A nanobody against heat shock protein HslJ

The surface that this nanobody covers on HslJ, a heat shock protein from Roseateles, consists mainly of a short strand, the loop that follows it and a helix. The strand offers backbone groups for hydrogen bonding, the loop presents a leucine, and the helix carries another leucine among polar and charged side chains.

Target sequence: MKSGLPRLLTLLGLLQLAACAQSPGGPGAPAAQPPAPTTQVAADPKLTAQARPWRLVELMGQPVKPDEQGRVPTLIFSADGASVSGFAGCNSFSGQATLGQGPQRLRLGPLAATLRACPDMALEQAYLRMLDQVDGYFADGRQLHLHRARMAPLARFEQSGP

Starting nanobody: QVQLQESGGGLVAAGGSLRLSCAASGNVTSDYTYGWYRQAPGKERELVASITSTRFMAYADSVKGRFTISRDNAKNTVYLAMASLKPEDTAVYYCAAVNPTPEEDYNPPPGKYKYWGQGTQVTVSS

All structures and outcomes here are computed rather than measured, with each change judged from a model's prediction of the interface.

At the start, binder M57 and Y59 in CDR2 pair their backbones with the target strand, while framework residue L47 rests against target L115. CDR3 lies along the target helix. Each design below is made from the best one so far, called the working design, and compared with it. Substitutions always refer to the binder.

Design 1. P102D+E104T+Y106A alters CDR3. Binder P102 makes a backbone hydrogen bond to target R129, and binder E104 grazes target Q125. Binder Y106 lies against target L128, R129 and D132, with a hydrogen bond to D132 and a backbone hydrogen bond to Q125. By the model, this design is far less likely to bind. No reliable pose emerges. Losing the large ring is a plausible cause, although the three substitutions cannot be separated.

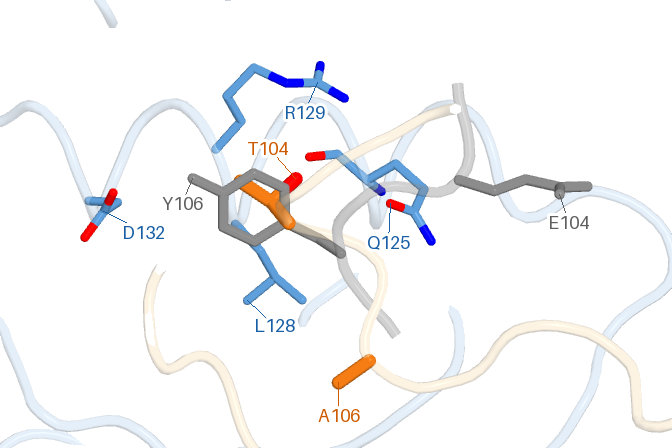
Y106A and E104T are overlaid on the working design's pose, with old side chains gray, new ones orange and target Q125, L128, R129 and D132 blue. Only one of the repeated predictions is pictured each time, with dashes for its possible hydrogen bonds; some don't hold up in repeat predictions, and the text doesn't count them.

Design 2. Y59D replaces a CDR2 tyrosine that rests on target A112 and pairs its backbone with target A113. Binding becomes far less likely, by the model, which cannot place the nanobody with confidence. Aspartate has the same backbone groups, so the loss probably arises from exchanging a broad ring for a small, charged side chain beside a nonpolar residue.

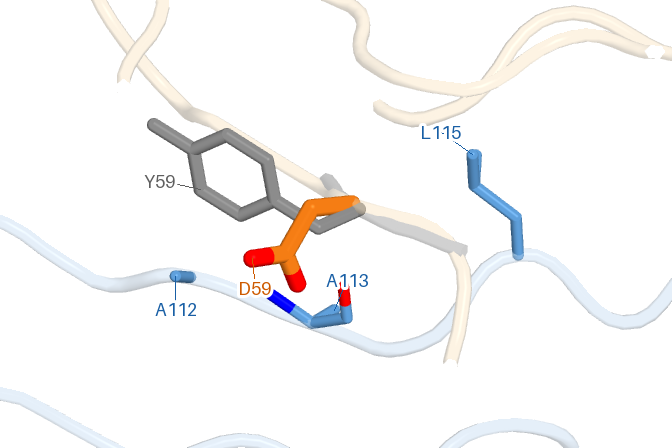
Y59D is overlaid on the working design's pose beside target A112, A113 and L115.

Design 3. S50N+Y59W+Y106V changes a CDR2 serine at the fringe of target L115, along with the tyrosines that meet the target's strand and helix. The model finds the result much less likely to bind, and its position is uncertain. Tryptophan may be too bulky at the strand, or valine too short at the helix, but no single substitution can be blamed.

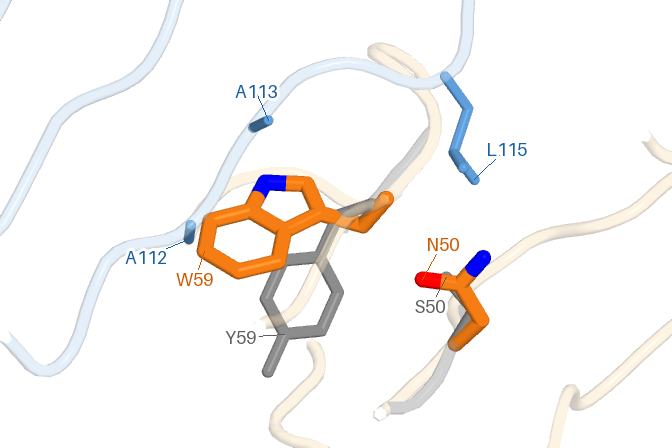
Y59W and S50N appear on the working design's pose near target A112, A113 and L115.

Design 4. Y59I puts isoleucine in place of the tyrosine lying on target A112. This design is far less likely to bind, according to the model, and yields no dependable contacts. Since both a nonpolar and a charged replacement fare badly, the position seems to need something more specific than hydrophobicity, perhaps the flat shape of tyrosine.

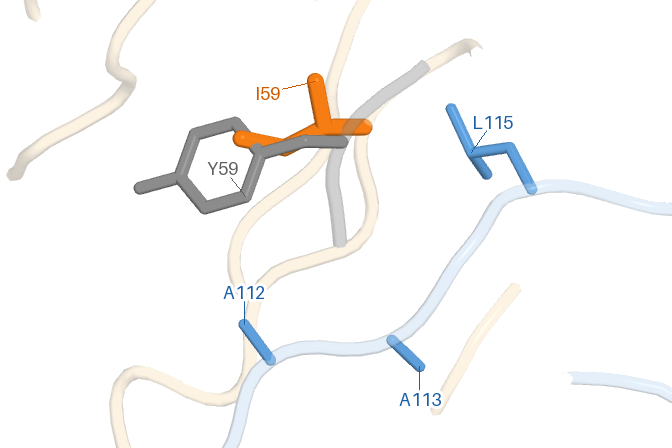
Y59I is shown with target A112, A113 and L115.

Design 5. P100A replaces a CDR3 proline that has no consistent contact with the target. The model rates binding about as likely as before, and the substitution is not kept. The alanine makes no lasting contact either, but the pose shifts. Binder N107 gains a hydrogen bond to target E124, while binder D105 loses its salt bridge to target R129 and binder Y106 its backbone hydrogen bond to target Q125. These changes may roughly cancel.

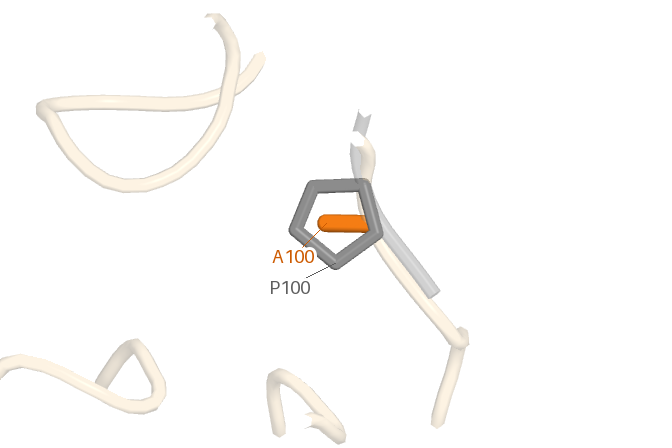
P100A is shown, with no target residue near enough to draw.

Design 6. N107P changes a CDR3 asparagine that makes a backbone hydrogen bond to target Q125. By the model, the chance of binding falls sharply, and no pose can be trusted. Proline lacks an amide hydrogen and restricts the backbone, so it may remove that bond or bend the loop away from the helix.

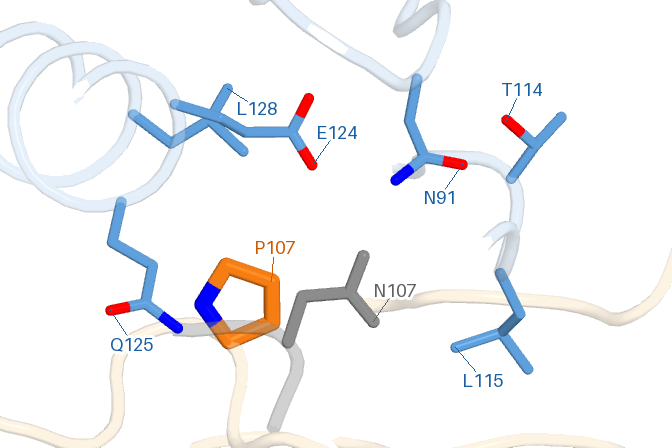
N107P is shown among target N91, T114, L115, E124, Q125 and L128.

Design 7. Y106L alters only the tyrosine that lies across target L128, R129 and D132. The design is less likely to bind, by the model, and its placement is unresolved. Leucine is hydrophobic, but it probably cannot reproduce the reach and flat face of a ring against this helix.

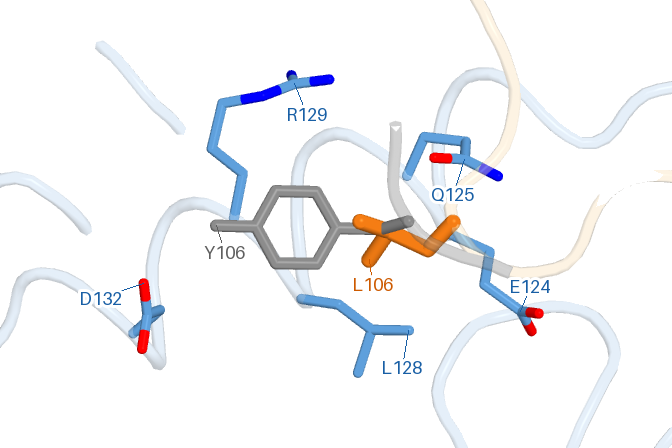
Y106L is overlaid on the working design's pose beside target E124, Q125, L128, R129 and D132.

Design 8. M57T+Y59F+Y106N changes the same two interface tyrosines and a methionine that touches target A112 and pairs its backbone with target L111 and A113. The model judges binding far less likely and settles on no clear pose. Loss of the ring at binder position 106 would fit the earlier results. Whether threonine at 57 or phenylalanine at 59 would be tolerated alone remains unknown.

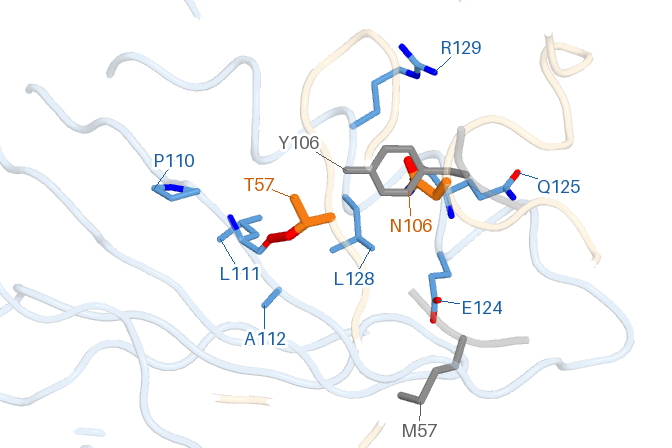
Y106N and M57T are shown with target P110, L111, A112, E124, Q125, L128 and R129.

Design 9. T33S+A58G+Y106F involves all three CDRs. Binder T33 has no regular target contact, binder A58 rests on target L115, and binder Y106 both lies against and hydrogen bonds to the helix. This design is more likely to bind, by the model, and becomes the working design with all three substitutions. Binder S33 remains out of steady contact, and G58 only brushes target A113 and L115. Binder F106 lies against target R129 and D132 without the tyrosine's hydrogen bonds, which suggests that the ring matters more than the hydroxyl. The contacts do not explain the gain, and no one substitution can take the credit.

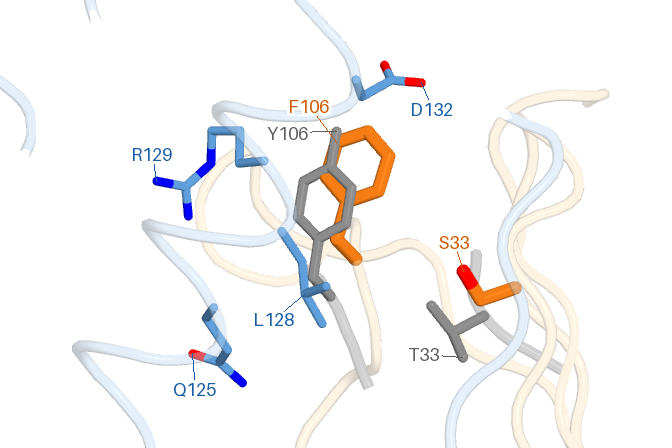
Y106F and T33S are shown with target Q125, L128, R129 and D132.

Design 10. E103D shortens an acidic CDR3 residue that only skims target Q125 and R129. The modelled likelihood of binding is essentially unchanged, so the working design keeps glutamate. Aspartate makes the same marginal contacts with the same charge, and side-chain length appears to matter little here.

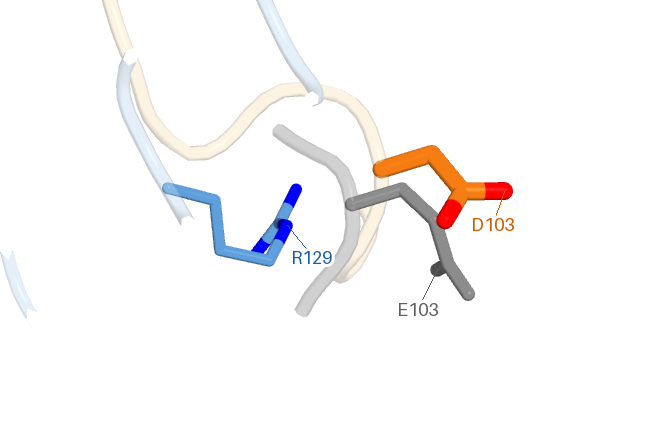
E103D is shown beside target R129.

Design 11. F56L replaces a CDR2 phenylalanine that sits against target L111 and A113 in the strand and L128 in the helix. By the model, binding is more likely, and the substitution is carried forward. The leucine keeps contact with target L111 and L128, while binder F106 gains contact with target A113 and loses it with R129. A smaller residue at binder position 56 may leave room for the CDR3 ring to settle on this nonpolar patch.

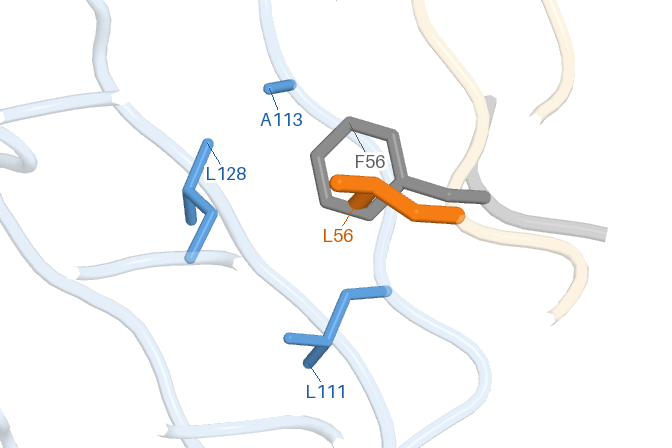
F56L is shown with target L111, A113 and L128.

Design 12. G58Y places a large ring where glycine lightly touches target A113 and L115. The resulting nanobody is far less likely to bind, by the model, and has no well-defined pose. Binder position 58 lies between the two residues that pair with the target strand. Alanine and glycine both fit there, whereas tyrosine probably forces the backbones apart.

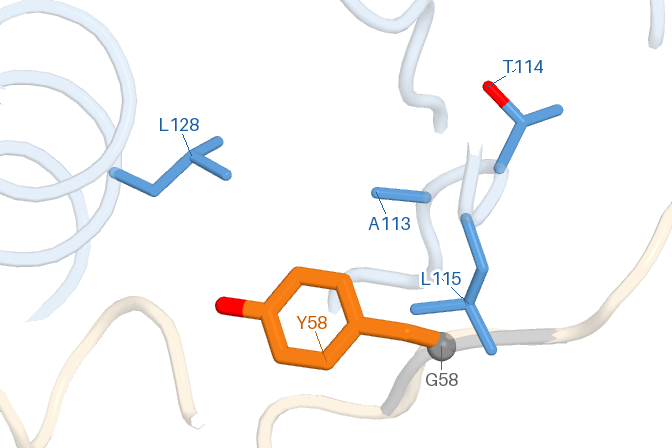
G58Y is overlaid on the working design's pose near target A113, T114, L115 and L128.

Design 13. G111M adds a long side chain at a CDR3 glycine with no persistent target contact. The model finds this design about equally likely to bind, and glycine stays. Methionine also finds no stable partner on the target, which presumably explains why its extra surface adds nothing.

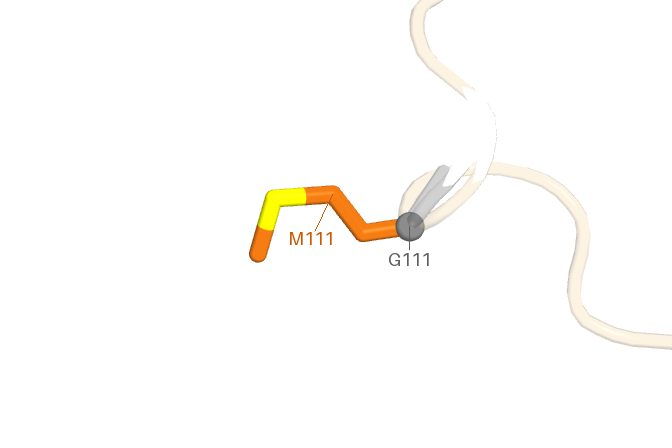
G111M is shown with the earlier binder overlaid on the new pose and no target residue close enough to draw.

Design 14. L56Y puts an aromatic ring back where leucine touches target L111 and L128. Binding is less likely, by the model, so leucine is retained. The pose shifts, and the tyrosine contacts target L111, A113 and L128, as phenylalanine did. Binder F106 leaves target A113 for R129 and D132, and binder N107 loses a contact with target L115. This near reversal of design 11 supports the idea that rings at binder positions 56 and 106 compete for space.

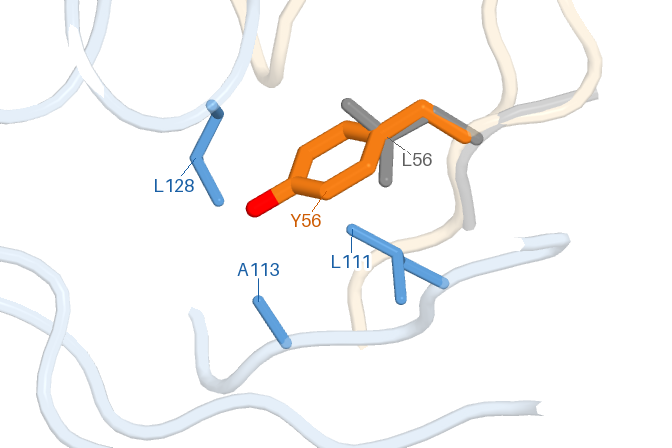
L56Y is shown with target L111, A113 and L128, with the earlier binder overlaid on the new pose.

Design 15. P109Q replaces a CDR3 proline that makes no sustained contact with the target. The model finds the design more likely to bind, and the substitution joins the working design. The glutamine hydrogen bonds to the backbone of target C118 and lies against target M121, although binder N107 loses its contact with target L115. A long side chain with a polar tip appears to extend the interface to where the target loop meets the helix. Removing proline may also let CDR3 adjust.

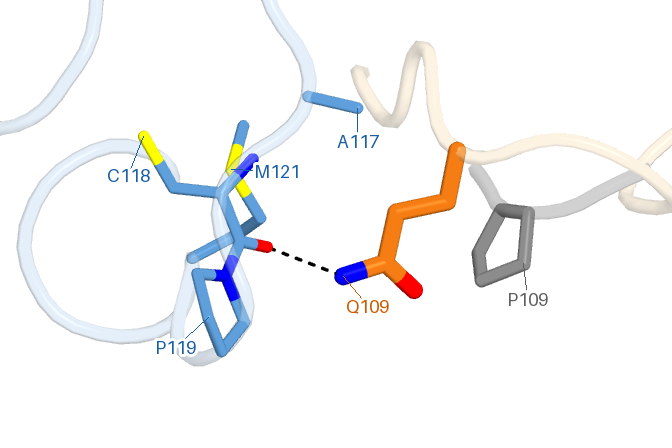
P109Q is shown with target A117, C118, P119 and M121.

The best design overall is design 15, which carries T33S+F56L+A58G+Y106F+P109Q. By the model, it is far more likely to bind than the starting nanobody, and its interface is predicted with confidence.

Final nanobody: QVQLQESGGGLVAAGGSLRLSCAASGNVTSDYSYGWYRQAPGKERELVASITSTRLMGYADSVKGRFTISRDNAKNTVYLAMASLKPEDTAVYYCAAVNPTPEEDFNPQPGKYKYWGQGTQVTVSS

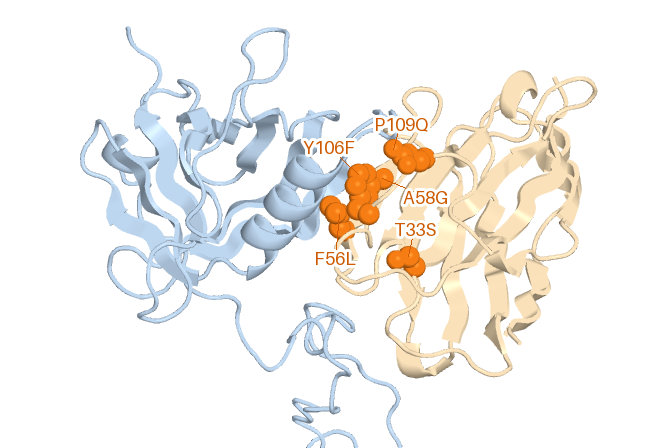
The final complex is shown with the target pale blue, the binder pale orange and the side chains that differ from the start as orange spheres.

The predictions favor a binder that pairs with the target strand and covers the nonpolar surface beside it. Binder M57 and Y59 supply the backbone pairing with target L111 and A113, and both rest on target A112. Tyrosine is preferred at binder position 59 over the replacements tested alone, position 58 is best kept small, and leucine suits position 56 better than either ring tried.

In CDR3, the predictions favor an aromatic residue at 106, where the final phenylalanine touches target A113, L115 and L128, and a glutamine at 109 that reaches target C118 and M121. Binder L47 and P108 also cover target L115, while binder P102 and E103 make backbone hydrogen bonds to target R129. The changes to avoid, by the model, are a nonaromatic residue at binder position 59 or 106, a bulky one at 58, a ring at 56 and proline at 107.